The target is the rhodanese domain of a putative thiosulfate sulfurtransferase from Mycobacterium tuberculosis. Its binding site is a helical surface rich in tryptophan and tyrosine, bordered by more polar loops.

Target sequence: HAPKVVFVEVDEDTSAYDRDHIAGAIKLDWRTDLQDPVKRDFVDAQQFSKLLSERGIANEDTVILYGGNNNWFAAYAYWYFKLYGHEKVKLLDGGRKKWELDGRPLSS

Starting minibinder, 73 residues: QPVPDVLIITVRSPRNGKTLRLTFRRSDPGIMEKMLRTMSRLMNRLEMSEAEAMDALEPVFEWYRRVREEEAQ

Structure prediction before any mutation:
């Protein structure tokens, strides 16, 4: 299984992703995917690892995080990738807004 | 090496001369959520780019990581 580059769109409101997104990007909903409703806190390392596996993100993959809201929720996810040991993680400069302003392609 | 109970960082704007004094306490609920809110304050009030705000928050993240490690022991 060769390492791949995976775009991941993270936001508080993921309706933009549902309309269109960077081709092949995986959706992460800040509230429903990344928060544990019982603990009322970010998911723990085991829950996070399970989530990534379910979404097809392997430990050796490079993750490029991006989102709306000035990349704030993507940055939030970035810290947890680092916290839980997924070091191959980057933020897309300018997030979803810059991608759109630069006229780059989006898929649905 | 002991992890301090309180982290205080002063961040100076690269653009408008303003500063923000950031205070993070181990007892604060939702420290990572506070980091998110702080990122928005750095970008909005100090006119920092996302990269600049992330760089400014790196010491806070490293402090928090060590807090989590200490509490897990």
């Amino acid at each position: 299984h060769a390492p791949k580059v995976v775009f991941v769109e993270v936001d508080e409101d993921t309706s933009a992703y549902d309309r269109d997104h960077i081709a092949g990007a995986i959706k992460l909903d800040w509230r429903t995917d990344l928060q544990d409703p019982v603990k009322r806190d970010f998911v723990d390392a085991q829950q996070f690892s399970k989530l990534l596996s379910e979404r097809g993100i392997a430990n050796e993959d490079t993750v490029i995080l991006y989102g709306g809201n000035n990349n704030w929720f993507a940055a939030y996810a970035y810290w947890y990738f680092k916290l839980y040991g997924h070091e191959k993680v980057k933020l897309l400069d300018g997030g979803r807004k810059k991608w759109e302003l630069d006229g780059r392609p989006l898929s649905s | 090496q002991p992890v301090p109970d309180v982290l205080i960082i002063t961040v100076r704007s690269p653009r408008n001369g303003k500063t923000l004094r950031l205070t993070f306490r181990r007892s604060d609920p939702g420290i990572m959520e506070k980091m998110l809110r702080t990122m928005s304050r750095l970008m909005n009030r100090l006119e920092m780019s996302e990269a600049e705000a992330m760089d400014a928050l790196e010491p806070v993240f490293e402090w928090y990581r060590r807090v989590r490690e200490e509490e897990a022991q």

Two binder helices cover the site. From the first, Met32, Met35, Leu36 and Met39 lie along the target between Trp72 and Tyr80. From the second, Met54, Leu57 and Phe61 gather around target Trp79. Each round mutates the parent sequence, meaning the best design so far. All structures here, and all gains, losses and ties, are computed rather than measured.

## Round 1: E33N

After E33N, the binder likely binds more loosely. Glu33, on the first helix, only grazes target Tyr76, whereas the neutral asparagine rests against it and forms a hydrogen bond. These contacts do not explain the loss, and the mutation is dropped.

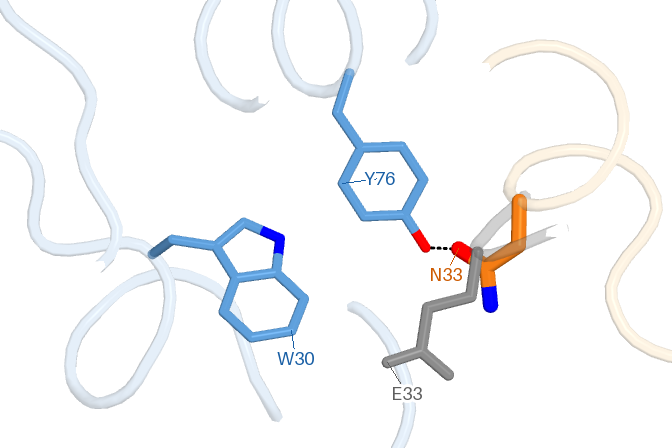
E33N near target Trp30 and Tyr76, with the old side chain gray, the new one orange and target residues blue. In every panel, a dashed line is a polar contact in that particular model; only those that persist from model to model count as bonds in the text.

## Round 2: L36T and F61K

Placed in the parent sequence, L36T and F61K sharply weaken predicted binding. The smaller Thr36 trades target Phe73 for Ala75. Lys61 keeps target Trp79 but loses Lys82 and Leu83. Both put polar groups into hydrophobic packing, so either could be responsible.

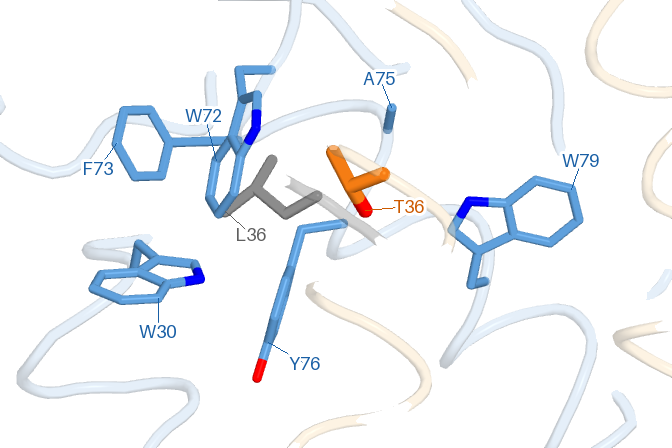
L36T with target Trp30, Trp72, Phe73, Ala75, Tyr76 and Trp79.

## Round 3: S40I and M54S

By the model's reckoning, the S40I and M54S variant is a far weaker binder than its parent. Ile40 touches target Trp72, as serine did. Met54 spanned target Ala75, Tyr78, Trp79 and Leu91, but Ser54 reaches only the two aromatics, possibly leaving a hollow unfilled.

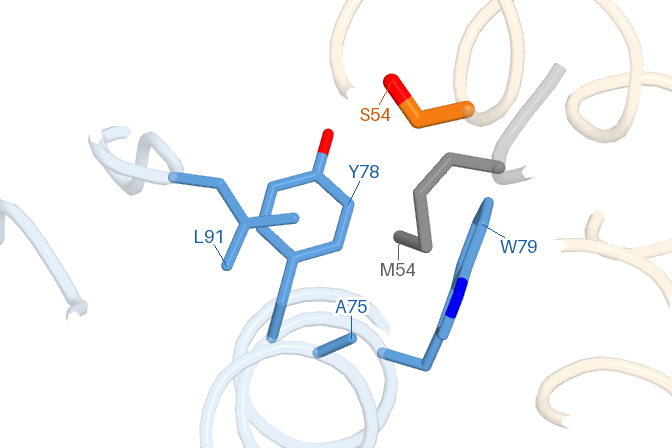
M54S with target Ala75, Tyr78, Trp79 and Leu91.

## Round 4: E50L

After E50L, the binder likely binds as before. Glu50, on the second helix, hydrogen-bonds to target Asn71 and the Gly94 backbone but sits near negatively charged Asp93. Leucine instead leans on target Asn71, Trp72 and Ala75. New packing and less repulsion may offset the lost bonds. Glu50 stays.

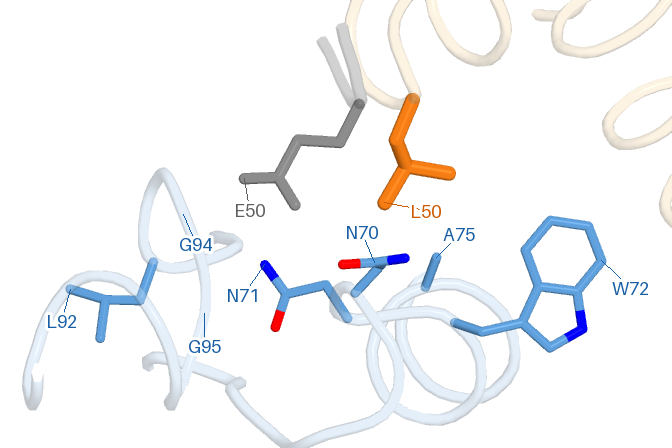
E50L with target Asn71, Trp72, Ala75 and Gly94.

## Round 5: E33W and S40L

Adding E33W and S40L leaves predicted binding about where it was. Trp33 reaches target Trp30 and Trp72 and hydrogen-bonds to Tyr76, which glutamate only brushed. Leu40 keeps serine's contact with target Trp72. The broader contact brings no clear benefit, and neither mutation is kept.

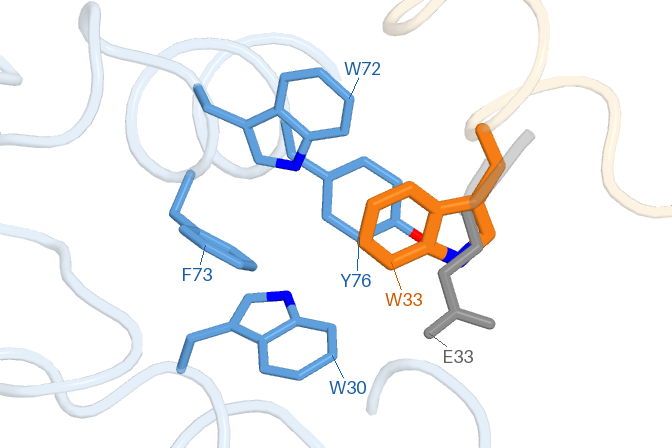
E33W with target Trp30, Trp72, Phe73 and Tyr76.

## Round 6: M32Y and L36M

The model rates the M32Y and L36M variant a far weaker binder. In the parent, Met32 meets target Trp79 and Tyr80, while Leu36 meets Trp72, Phe73 and Tyr76. The variant cannot be placed reliably, so a poor fit among these rings is only a guess.

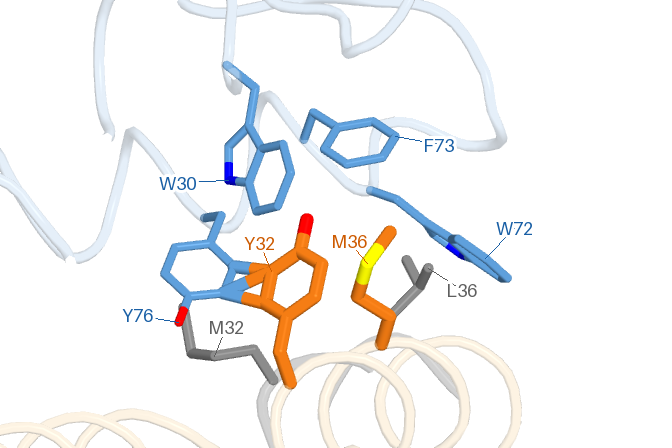
M32Y and L36M with target Trp30, Trp72, Phe73 and Tyr76.

## Round 7: M35W and F61Y

After M35W and F61Y, the binder likely binds much more loosely. Met35 and Phe61 both touch target Trp79, from different helices. Enlarging both may crowd that tryptophan, though the prediction offers no dependable arrangement to inspect.

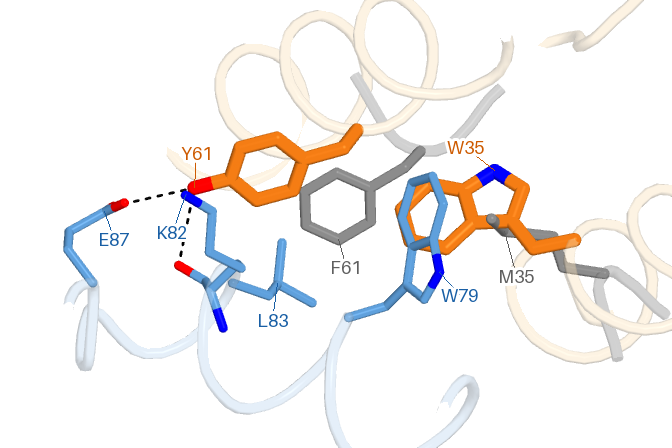
F61Y and M35W with target Trp79, Lys82, Leu83 and Glu87.

## Round 8: M32L

M32L, placed in the parent sequence, shifts predicted binding unfavorably. Leucine still contacts target Trp79 and Tyr80, but binder Met39 loses target Ala75 and binder Leu57 loses Trp79. A branched side chain may seat the helices less well than flexible methionine.

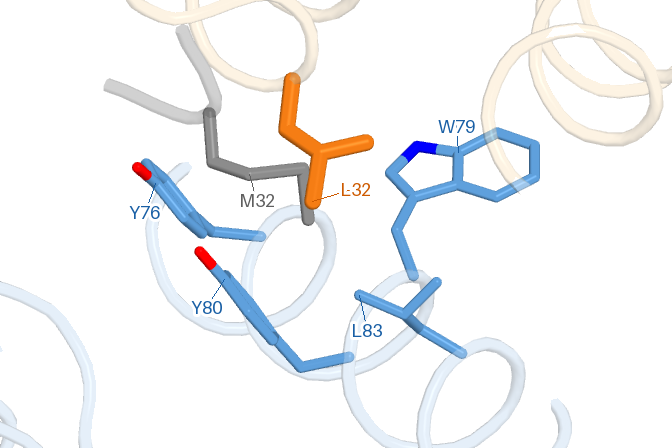
M32L with target Tyr76, Trp79, Tyr80 and Leu83.

## Round 9: F61L

By the model's reckoning, the F61L variant is weaker than its parent. Leucine keeps the ring's target partners, Trp79, Lys82 and Leu83. Further along the helix, however, binder Glu50 loses its hydrogen bonds to the target, which may account for the decline.

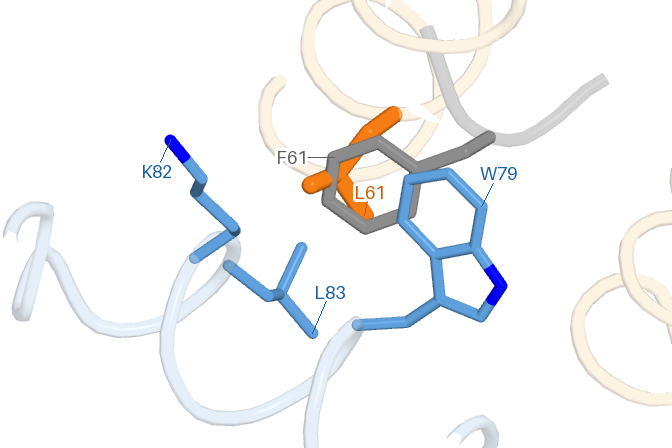
F61L with target Trp79, Lys82 and Leu83.

## Round 10: M39T and E50H

After M39T and E50H, binding is likely far looser, and the model finds no convincing placement. Threonine may be too short to replace Met39 against target Trp72 and Ala75, and histidine may not reproduce Glu50's hydrogen bonds. Their effects cannot be separated.

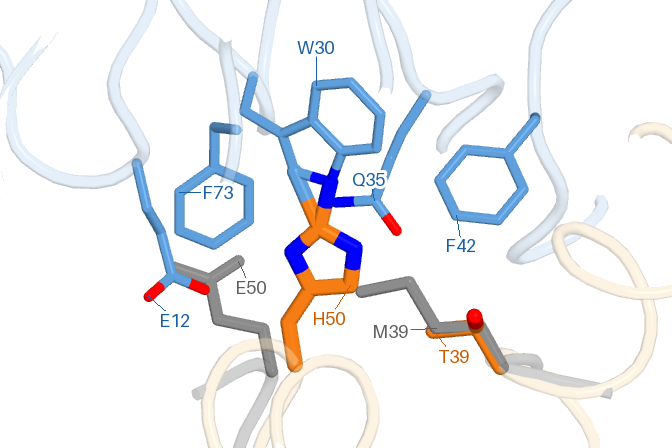
E50H and M39T with target Glu12, Trp30, Gln35, Phe42 and Phe73.

## Round 11: T10N

Introducing T10N leaves predicted binding essentially unchanged. Position 10 lies on the binder's first strand, where neither threonine nor asparagine makes lasting contact with the target, which probably explains the tie. Thr10 stays.

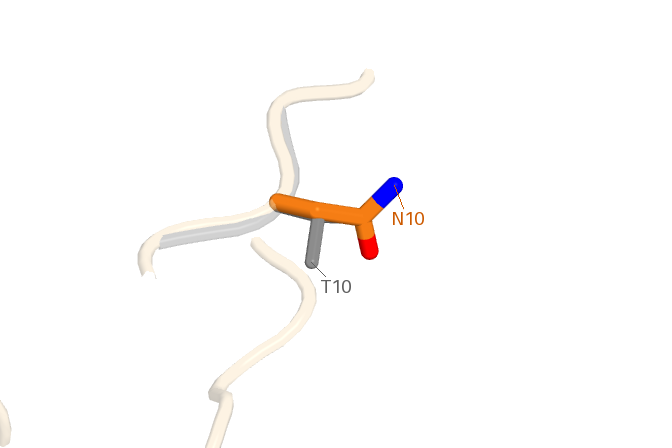
T10N, with no target residue close enough to draw.

## Round 12: I8V and M54S

The model judges the I8V and M54S variant a weaker binder. Position 8, also on the first strand, has no stable target contact either way. Ser54 retains only target Trp79, giving up Ala75, Tyr78 and Leu91. Together with round 3, this suggests that methionine's reach matters, although M54S is paired both times.

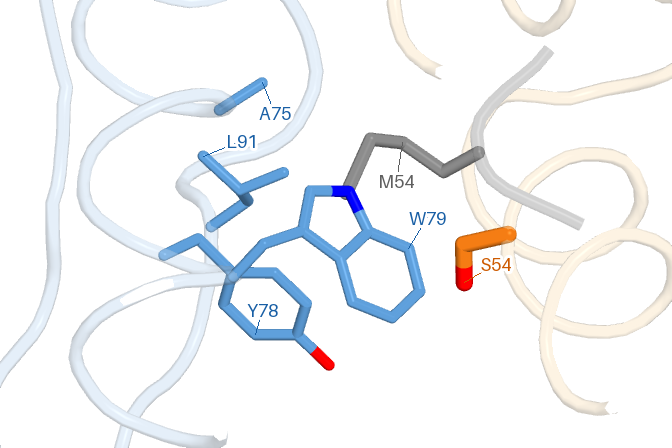
M54S with target Ala75, Tyr78, Trp79 and Leu91.

## Round 13: M54E and F61W

After M54E and F61W, the binder likely binds far more loosely, and its position on the target is uncertain. Glutamate would bring a charge into Met54's hydrophobic niche, while tryptophan may overfill Phe61's place beside target Trp79. The starting design remains the parent sequence.

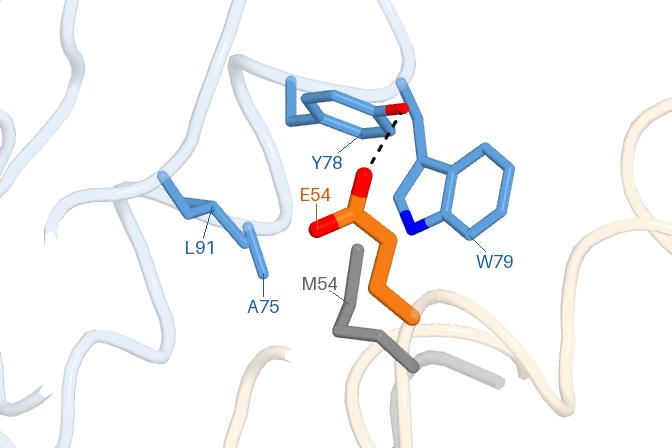
M54E with target Ala75, Tyr78, Trp79 and Leu91.

## Round 14: R68L

R68L, placed in the parent sequence, leaves predicted binding about level. Arginine and leucine both touch target Leu83 from the second helix, suggesting that this contact needs no charge. Arg68 stays.

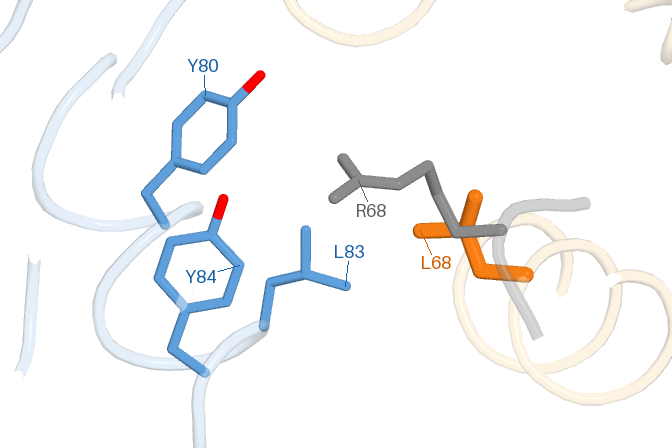
R68L with target Tyr80, Leu83 and Tyr84.

## Round 15: E33N and R37F

By the model's reckoning, the E33N and R37F variant is a stronger binder, and it becomes the parent sequence. Where Glu33 made little contact, Asn33 hydrogen-bonds to target Gln35 and Tyr76. Arg37 had no consistent partner, but Phe37 skims target Trp30, which binder Leu36 now also touches.

Since E33N alone was unfavorable, the gain appears to depend on Phe37, by itself or with Asn33. A hydrophobic ring may suit this aromatic edge better than a charge does.

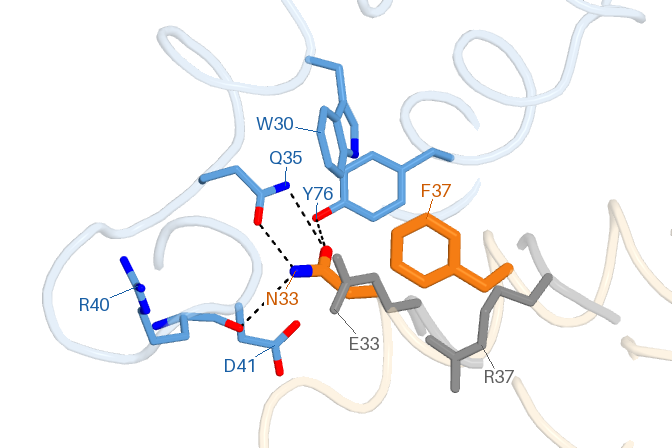
E33N and R37F with target Trp30, Gln35, Arg40, Asp41 and Tyr76.

## Round 16: F61L

After F61L, the binder likely binds slightly tighter, and the mutation is carried forward. Leucine holds target Trp79 and Lys82 but releases Leu83, which binder Tyr64 picks up. Binder Met32 and Met39 gain target Tyr76 and Trp79, respectively. The same mutation hurt in round 9, so the smaller side chain may help the binder settle only once the first helix has changed.

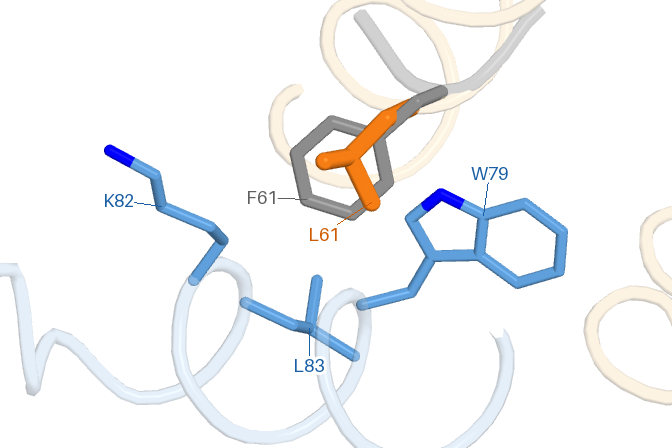
F61L with target Trp79, Lys82 and Leu83.

## Round 17: N33P and L61F

In the parent sequence, N33P and L61F shift predicted binding unfavorably, and neither is kept. Pro33 touches target Tyr76 without asparagine's hydrogen bond, and proline can strain a helix. Phe61 regains target Leu83 while binder Tyr64 and Arg68 lose it. Both mutations may contribute.

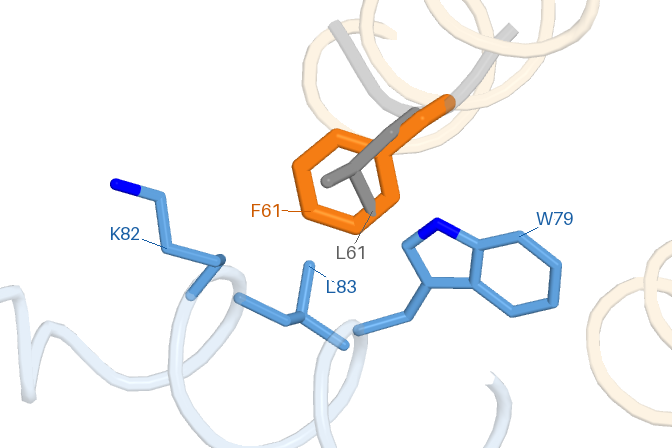
L61F with target Trp79, Lys82 and Leu83.

## Round 18: M39R and R45E

The model rates the M39R and R45E variant a stronger binder, and both mutations are kept. Arg39 gives up methionine's contact with target Trp72, keeps Ala75 and Trp79, and adds a hydrogen bond to the Asn70 backbone. Its long stem and polar tip plausibly suit this border between helix and loop. Binder position 45 has no persistent target contact before or after, but an indirect contribution remains possible.

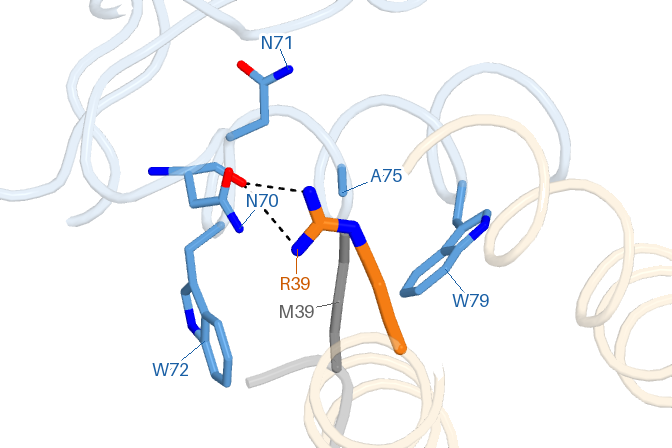
M39R with target Asn70, Asn71, Trp72, Ala75 and Trp79.

## What the target wants

The best design comes from round 18. It carries E33N, R37F, M39R, R45E and F61L, and is predicted to bind far better than the start, with a confidently modelled interface.

Final sequence: QPVPDVLIITVRSPRNGKTLRLTFRRSDPGIMNKMLFTRSRLMNELEMSEAEAMDALEPVLEWYRRVREEEAQ

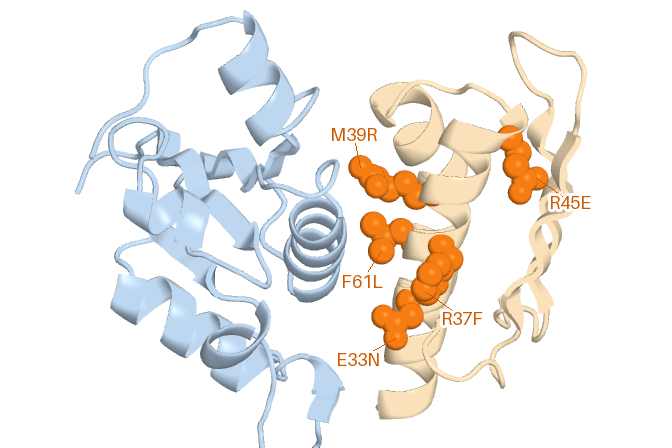
The final complex, with the target pale blue, the binder pale orange and side chains that differ from the start as orange spheres.

The predictions favor a collar of aliphatic side chains around target Trp79, supplied by binder Met32, Met35, Leu36, Met54, Leu57 and Leu61. Methionine is preferred to leucine at 32, and its length appears useful at 54. Whether leucine or phenylalanine does better at 61 depends on the rest of the binder.

At the rim, they favor Phe37, which ends up against target Trp72, paired with Asn33 bonding to target Tyr76. They also favor Arg39 reaching the target's Asn70 backbone, tested only alongside Glu45. Binder positions 50 and 68 tolerate leucine without benefit.

The predictions argue against short polar or charged residues in the collar, and against adding larger aromatics at 32, 35 or 61, although both warnings rest on paired mutations.